Client: The target is a bacterial JAB domain-containing protein.

Target sequence: MNPREVCLLIGRGGEVLWSEASDSAVSLPDSRARWEALWRLRGEVEEIAHSHPLGPLAFSAEDETTMEALLLALGRPLRFSVVAPGGTLLRADGREALLAEEPPWVALLRAHSGMT

Starting nanobody: ELQLVESGGGLVQAGGSLTVSCAASGRTSSIILMGWSRQAPGKERELVAGIFDSGFTFYADSVKGRFTISRDNAKNTLYLQMNSLKPEDTAMYYCAATLKSRPGAPRSEYLRYWGQGTQVTVSG

Computed backbone of the complex, before any changes:
């Protein structure tokens, strides 16, 4: 399987509410289906996660735009994660941290993204 | 920098219509998303409509079918046409925008912008 970016919408308790695989690193605003799902699920989403199957373990300029659009649209705090082969970076409340223990959905995300 | 200036608010009777406008200036070519939020006294700010630079629009359930968002790119002006107004639509209406981040820009770069608001009051 070729590496690909995957996006997950994560609900309370780590439930995967929705997923989408992409052929590129195109930002979330370019995917109508992803935005429609996000808007439909906006009352349940607690975290938005996506993968960088070839790295880096860092948020890109496109990710920054997407996170700001989501915060504007939902009007409430959200958690954002980027998952790479070497770890998971979490952003919440304007702070970032590498996760010492990864939630169960991280393994699912890595597998769908072609990292495993 | 981006500046957003709202206008067109006022007093209207229930069942009536009103259009509010938002003029954008500055970094307008970098806008990815524009929208209208509203805040009634004692309530949290609520995004009621948005439009992406692609033209895709979305609405809160409370206004869907009654409000229409549109953007005139030549004039850098966002509109919200409000029909079938109800007293519960009474609020300060704020224009909002998200800008595209540039590669290498500092993380502290401001990407979300708000106007000062325009008051809409719906009397029964």
């Amino acid at each position: 399987m070729n590496p690909r970016e995957v996006c997950l919408l994560i609900g309370r308790g780590g439930e995967v509410l929705w997923s989408e695989a992409s052929d590129s690193a195109v930002s979330l605003p370019d995917s109508r289906a992803r935005w429609e799902a996000l808007w439909r699920l906006r009352g349940e989403v607690e975290e938005i996660a996506h993968s960088h199957p070839l790295g880096p373990l860092a948020f890109s300029a496109e990710d920054e735009t997407t996170m700001e659009a989501l915060l504007l649209a939902l009007g409430r705090p959200l958690r954002f994660s980027v998952v790479a082969p070497g770890g998971t970076l979490l952003r919440a409340d304007g702070r970032e941290a590498l996760l010492a223990e990864e939630p169960p959905w991280v393994a699912l995300l890595r597998a769908h993204s072609g990292m495993t | 920098e981006l500046q957003l200036v709202e206008s067109g608010g006022g007093l209207v009777q229930a069942g009536g219509s009103l259009t509010v406008s938002c003029a954008a200036s500055g970094r307008t070519s970098s806008i990815i998303l524009m929208g209208w939020s509203r805040q009634a006294p004692g309530k949290e700010r609520e995004l009621v409509a948005g439009i992406f630079d692609s033209g895709f629009t979305f609405y809160a359930d409370s206004v869907k079918g009654r409000f229409t968002i549109s953007r005139d790119n030549a004039k850098n002006t966002l509109y919200l046409q409000m029909n079938s107004l109800k007293p519960e639509d009474t609020a300060m209406y704020y224009c909002a925008a998200t800008l595209k981040s540039r590669p290498g820009a500092p993380r502290s770069e401001y990407l979300r912008y708000w106007g000062q608001g325009t008051q809409v009051t719906v009397s029964g």

Consultant: Every structure and binding outcome here is a computer prediction, not a measurement.

Client: If the starting design acquires F56H+F58N+S101G, which way does binding move?

Consultant: Sharply downward, the prediction says. At the start, the binder's Phe56 lies against the target's Arg32, Trp35 and Glu36, and its CDR2 neighbour Phe58 against the target's Trp39. In CDR3, Ser101 touches the target's Ala61 and makes a backbone hydrogen bond to Thr65. The variant has no reliable placement. Putting polar side chains beside two tryptophans may be costly, but the three mutations can't be separated.

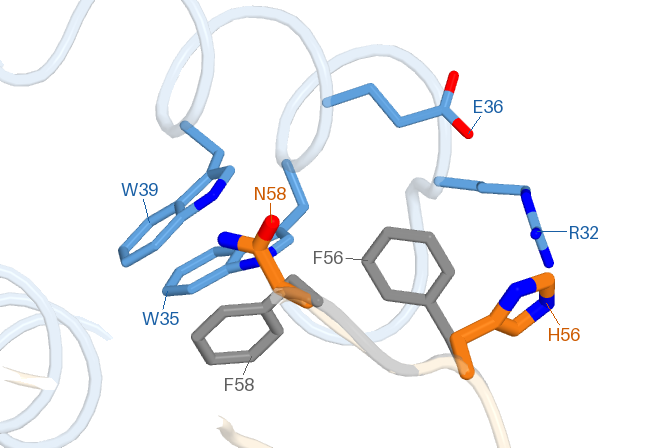
F58N and F56H overlaid on the earlier pose, with old side chains gray, new ones orange, and the target's Arg32, Trp35, Glu36 and Trp39 blue. Each close-up shows one of several predicted models, with close polar atoms joined by dashes; some don't hold up in repeat predictions, and the text doesn't count them.

Client: Could Y59R+A97L+T98P weaken the interaction?

Consultant: Yes, it is predicted to weaken greatly, so the starting design stays. The binder's Tyr59 hydrogen-bonds through its backbone to the target's Trp39, Ala97 grazes the target's Leu72, and Thr98 rests on the target's Glu68 and Ala69. The new contacts are too uncertain to read. Proline restricts the backbone and might distort the base of CDR3, though this step doesn't isolate it.

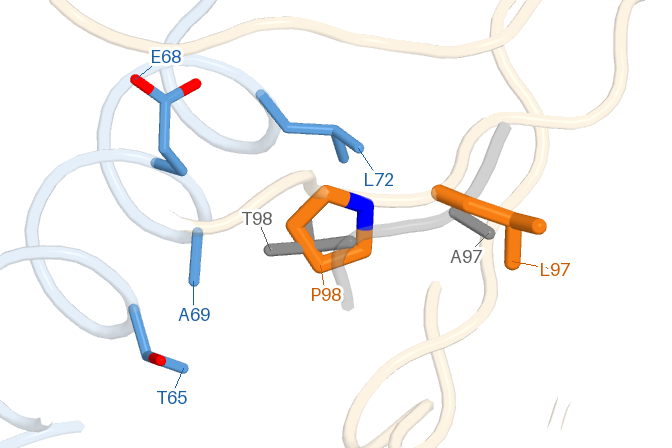
T98P and A97L overlaid on the earlier pose, near the target's Thr65, Glu68, Ala69 and Leu72.

Client: What happens if I introduce F52M+T98V?

Consultant: Predicted binding increases, making this the best design so far. The binder's Met52 meets the target's Trp35, as phenylalanine did. Val98 keeps threonine's contacts with the target's Glu68 and Ala69 and adds Leu72, while the binder's Arg112 leaves the target's Leu71. Trading a hydroxyl for a methyl plausibly suits that largely nonpolar stretch of helix, but either mutation could supply the gain.

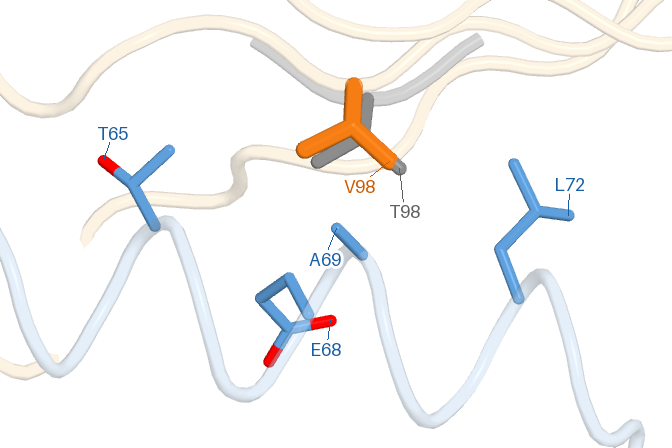
T98V beside the target's Thr65, Glu68, Ala69 and Leu72.

Client: Suppose someone swaps in Y59R alone. Is that an upgrade?

Consultant: No, a predicted downgrade, and it is dropped. The binder's Arg59 makes the same backbone hydrogen bond to the target's Trp39 as tyrosine. The side chain gains a positive charge, but the contacts don't explain the loss.

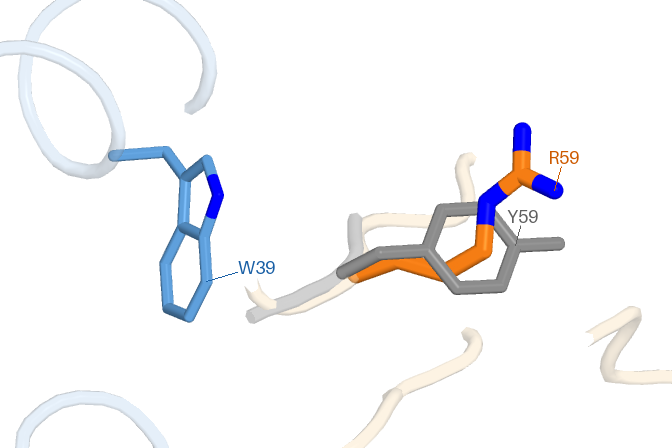
Y59R beside the target's Trp39.

Client: Frankly, is F56H+S101R+R112I bad news for binding?

Consultant: Yes, modelled binding suffers badly, and no dependable pose emerges. Isoleucine cannot replace the salt bridge from the binder's Arg112 to the target's Glu68, and histidine is a more polar partner than Phe56 for the target's Trp35. Arginine also adds bulk where Ser101 meets the target's Ala61. Any of these could contribute.

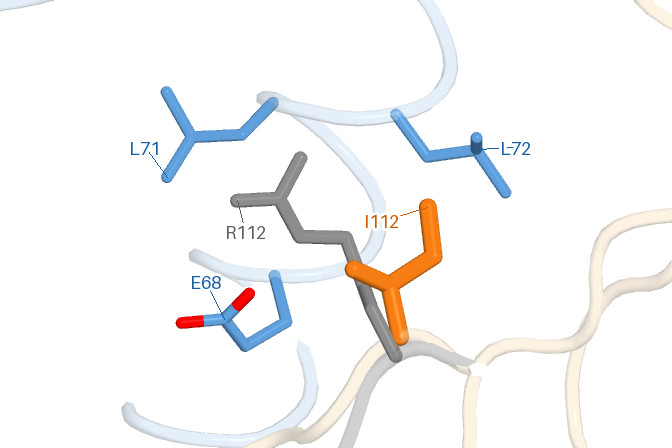
R112I overlaid on the earlier pose, near the target's Glu68, Leu71 and Leu72.

Client: If the best design so far picks up A96L+V98F, where does binding go?

Consultant: Far downward, by prediction. The binder's Ala96 and Val98 both sit against the target's Leu72, and Val98 also meets Glu68 and Ala69 on that helix. Enlarging both may crowd a close fit, although without a trustworthy pose that is only an inference.

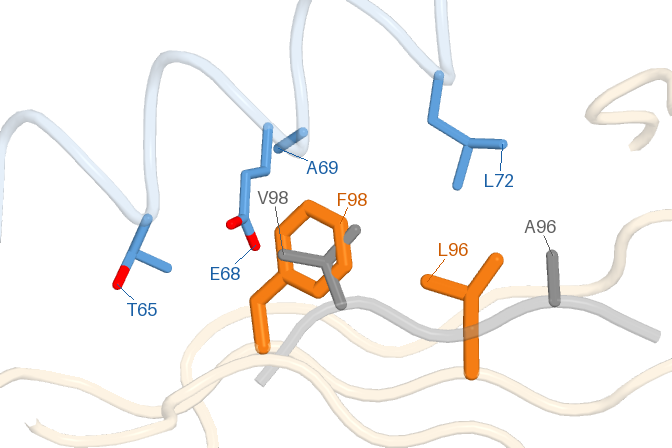
V98F and A96L with the target's Thr65, Glu68, Ala69 and Leu72.

Client: Might S101W weaken the interaction?

Consultant: Yes, it is expected to, so serine stays. The binder's Trp101 keeps the contact with the target's Ala61 and the backbone bond to Thr65, and also reaches the target's Glu64. Touching more of the target doesn't help here, perhaps because a bulky ring is a poor partner for a carboxylate.

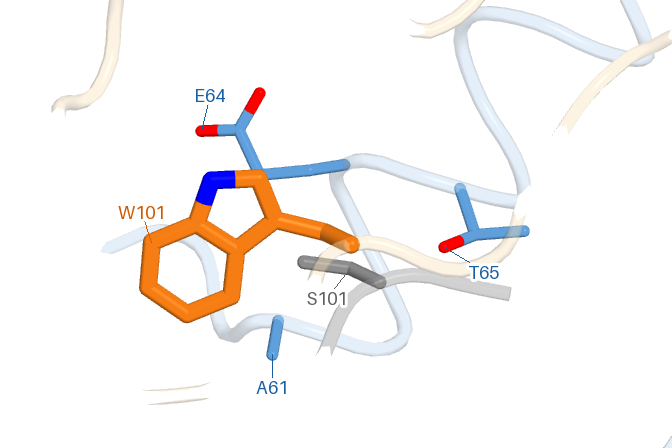
S101W beside the target's Ala61, Glu64 and Thr65.

Client: Say I introduce M52I+R107Y+R112E. What happens?

Consultant: Computed binding decreases. The binder's Arg107 had a salt bridge to the target's Glu96, despite lying near the target's Arg91, whereas Tyr107 finds no stable contact. Glu112 still touches the target's Leu72 but puts a negative charge beside Glu68, formerly its position's salt-bridge partner. Ile52 stays on the target's Trp35. Elsewhere, the binder's Phe58 gains Trp35, while its Leu47 and Ala96 lose the target's Trp39 and Leu72, respectively. The broken charge pairs are a plausible cause, though neither is isolated.

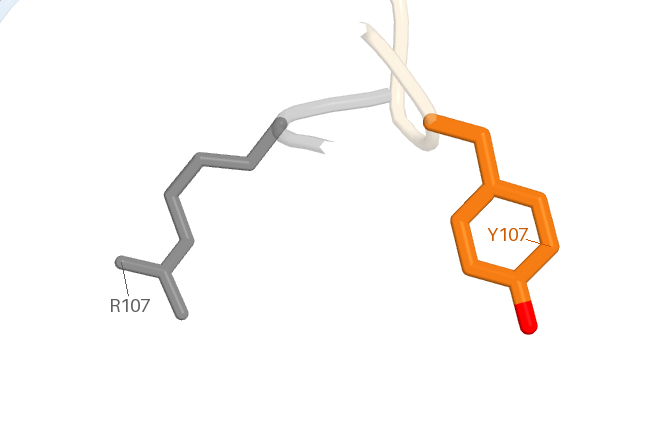
R107Y with the old binder overlaid on the new pose, and no target residue near enough to draw.

Client: Would swapping in I32S+M52L+S101K be an upgrade?

Consultant: Yes, a predicted upgrade, and all three mutations carry forward. In CDR1, Ser32 only brushes the target's Thr65, where isoleucine rested against it. The binder's Leu52 keeps the target's Trp35, and its Lys100 now meets Thr65. Lys101 retains serine's contacts and adds the target's Glu64. Tryptophan reaches that glutamate too, so a flexible, positive side chain may simply suit it better, but lysine can't take sole credit.

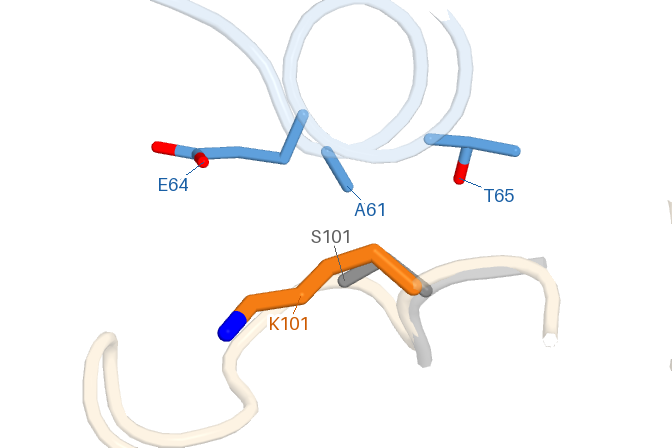
S101K beside the target's Ala61, Glu64 and Thr65.

Client: Does F56Y+V98A+R112F spell trouble for binding?

Consultant: Yes, predicted binding falls steeply, and the variant can't be placed with confidence. Tyrosine adds a hydroxyl where the binder's Phe56 meets the target's Arg32, Trp35 and Glu36. Alanine offers the target's helix less surface than Val98, and Phe112 cannot form a salt bridge with the target's Glu68. How the loss divides among them is unclear.

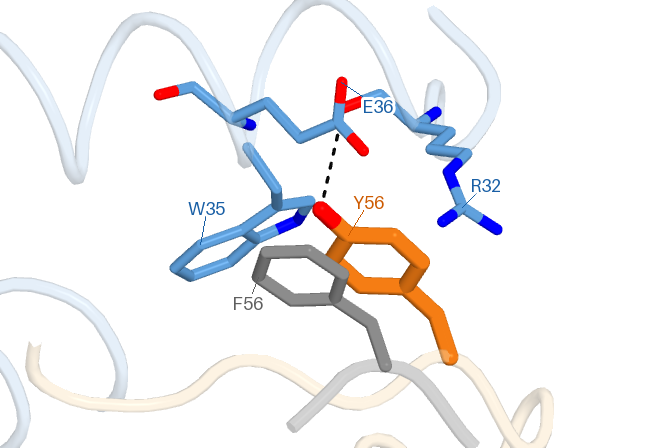
F56Y with the target's Arg32, Trp35 and Glu36.

Client: Imagine V98H on its own. Which direction does binding take?

Consultant: Downward, by a large predicted margin. The binder's His98 still touches the target's Glu68, Ala69 and Leu72, and even adds a hydrogen bond to the backbone of Glu68. However, the binder's Ala96 loses Leu72. A larger, polar ring seems to fit this spot poorly, whatever the extra bond offers. Valine stays.

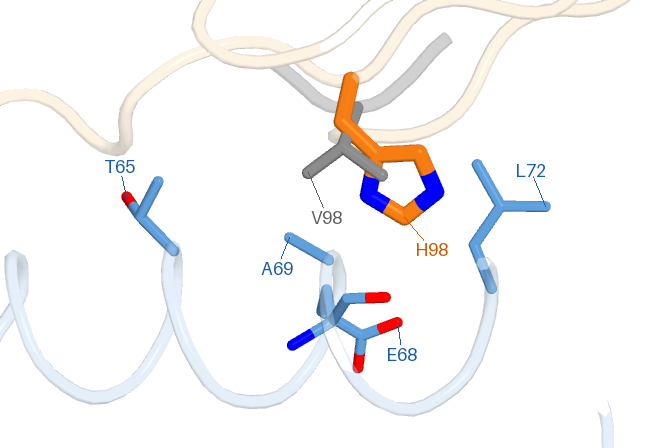
V98H beside the target's Thr65, Glu68, Ala69 and Leu72.

Client: Could L33I+A97V+R102M loosen the interaction?

Consultant: Unlikely; it is predicted to stay similar, and the mutations aren't kept. The binder's Ile33 covers the target's Ala69 and Leu72, as leucine does. Val97 loses alanine's faint touch on Leu72, and Met102, like arginine, only skims the target's Ala61. One conservative swap and two marginal positions would fit a flat result.

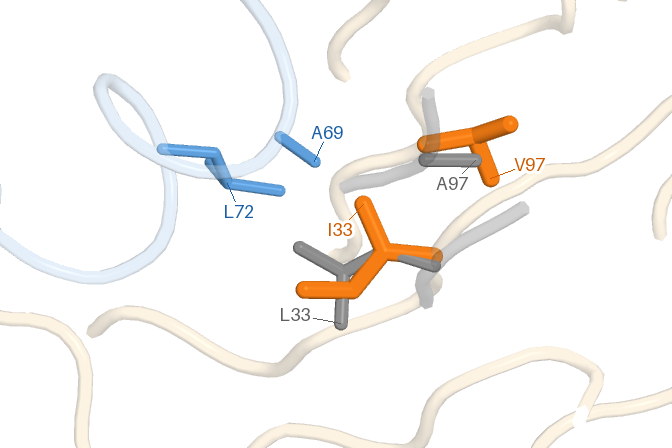
L33I and A97V with the target's Ala69 and Leu72.

Client: What does introducing K100R+K101P+P103G do?

Consultant: Modelled binding drops heavily. The binder's Arg100 stays on the target's Thr65, but Pro101 keeps only the target's Ala61, losing Glu64 and the backbone bond to Thr65. Gly103 gives up proline's slight contact with Ala61. Proline has no backbone NH to donate and glycine loosens a loop, so both the missing bond and an altered CDR3 shape may matter.

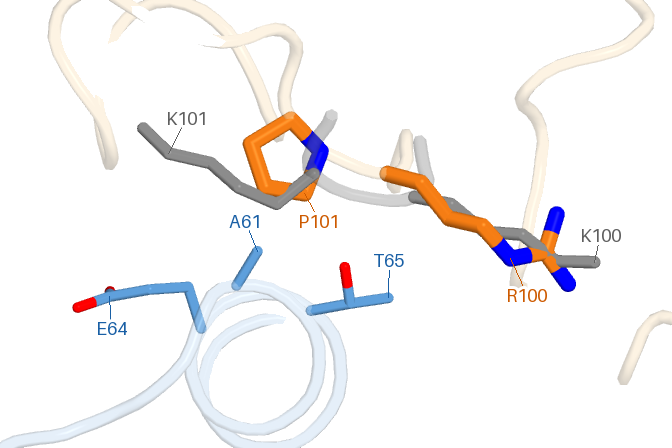
K101P and K100R beside the target's Ala61, Glu64 and Thr65.

Client: Suppose the next step is L99Q. Is that an improvement?

Consultant: More of a wash in the prediction, so leucine stays. Either side chain at the binder's position 99 hardly reaches the target's Thr65. The salt bridge from the binder's Arg107 to the target's Glu96 disappears, which suggests that pair is dispensable.

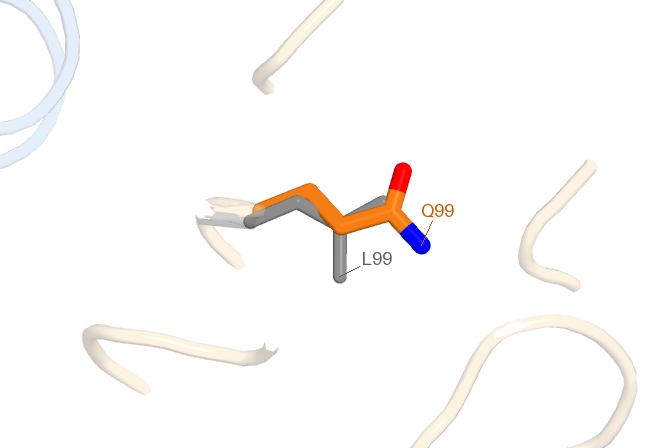
L99Q, with no target residue close enough to show.

Client: Honestly, is L33I alone bad news?

Consultant: No, the predicted news is neutral, and Leu33 remains. The binder's Ile33 holds the target's Ala69 but here loses Leu72, and the binder's Val98 slips off Ala69. This patch appears to tolerate a differently branched hydrophobic side chain.

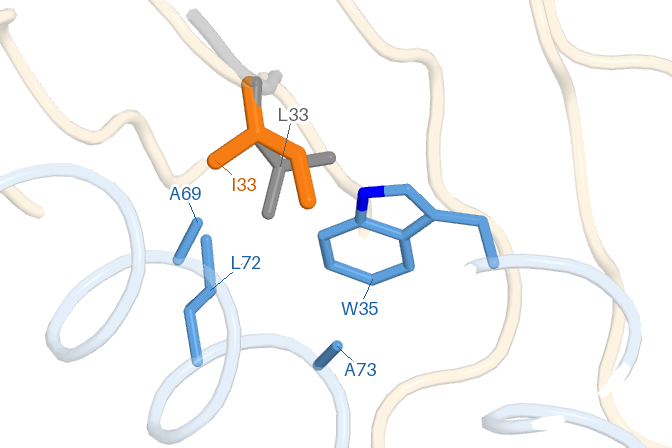
L33I among the target's Trp35, Ala69, Leu72 and Ala73.

Client: If the best design so far acquires Y59L, which way does binding move?

Consultant: Probably nowhere; the prediction is flat, and tyrosine stays. The binder's Leu59 preserves the backbone hydrogen bond to the target's Trp39, which needs no aromatic ring. Still, arginine keeps that bond and fares worse, so not every side chain will do.

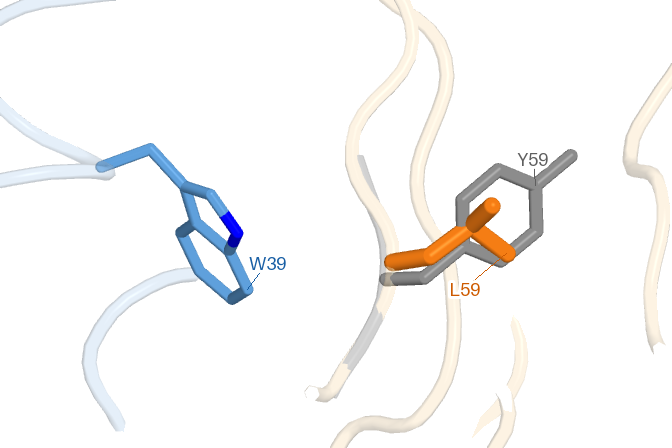
Y59L beside the target's Trp39.

Client: Could S32Y weaken the interaction?

Consultant: Unlikely; it is predicted to strengthen it, and it carries forward. The binder's Ser32 scarcely reaches the target's Thr65. Tyr32 lies against the target's Asp30, Thr65 and Ala69 and hydrogen-bonds to Asp30 and Trp35. Its ring probably fills space between the target's loop and helix while bringing a hydroxyl within reach of polar partners.

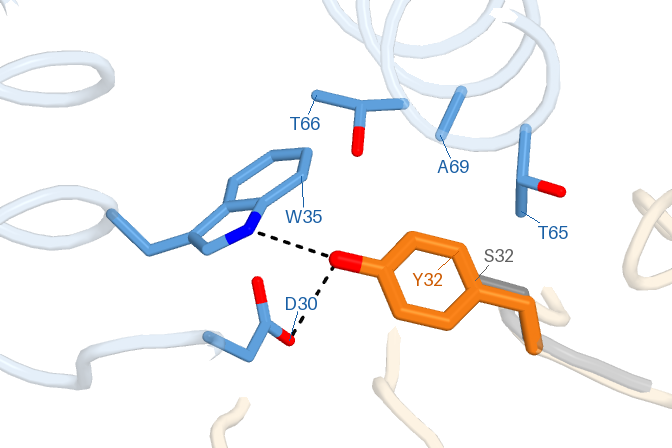
S32Y among the target's Asp30, Trp35, Thr65, Thr66 and Ala69.

Client: And if I introduce A96W?

Consultant: Predicted binding stays put, so alanine remains. The binder's Trp96 also touches the target's Leu72, but the binder's Leu33 loses that residue and its Leu47 loses the target's Ala73. The ring may just trade one contact for others. Since bulk is tolerated here, V98F looks the likelier problem in A96L+V98F.

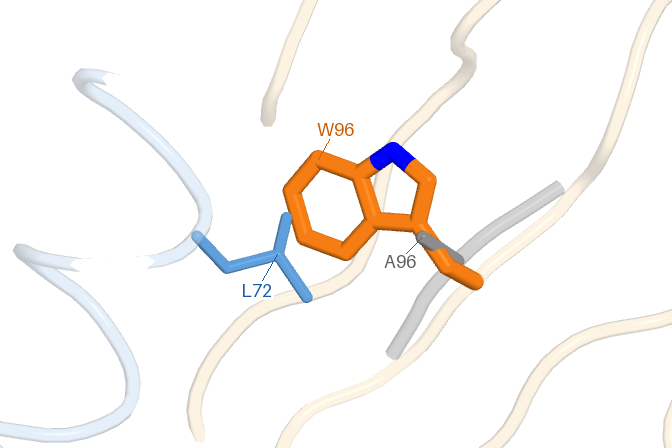
A96W beside the target's Leu72.

Client: Which design is best overall?

Consultant: The one carrying I32Y+F52L+T98V+S101K relative to the start. It is predicted to bind far better than the starting design, with a confidently modelled interface.

Its sequence: ELQLVESGGGLVQAGGSLTVSCAASGRTSSIYLMGWSRQAPGKERELVAGILDSGFTFYADSVKGRFTISRDNAKNTLYLQMNSLKPEDTAMYYCAAVLKKRPGAPRSEYLRYWGQGTQVTVSG

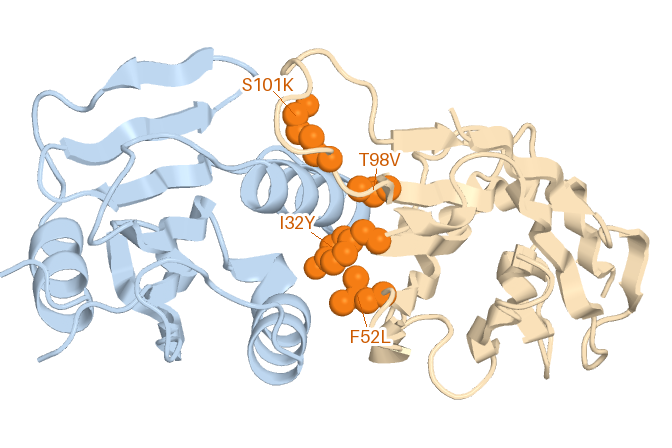
The whole final complex, with the target pale blue, the binder pale orange, and side chains that differ from the start as orange spheres.

Client: So what does this target want from a binder?

Consultant: The predictions favor nonpolar cover for two helical patches. The target's Trp35 and Trp39 are met by the binder's Leu47, Leu52, Phe56 and Phe58. The target's Ala69 and Leu72 are met by the binder's Leu33, Ala96 and a compact Val98. Between the patches, the binder's position 32 favors tyrosine, the one gain traced to a single mutation.

Around that core, they favor positive side chains near the target's glutamates, with the binder's Arg112 at Glu68 and its Lys101 at Glu64. They also favor keeping the backbone bond from position 101 to the target's Thr65, although all this evidence comes from combined mutations.

On the binder, they argue against histidine at 98, tryptophan at 101 and arginine at 59. More tentatively, they discourage proline at 98 or 101, phenylalanine or alanine at 98, and replacing Phe56, Phe58 or Arg112. Positions 33, 96, 97, 99 and 102 tolerate some change, with no predicted gain.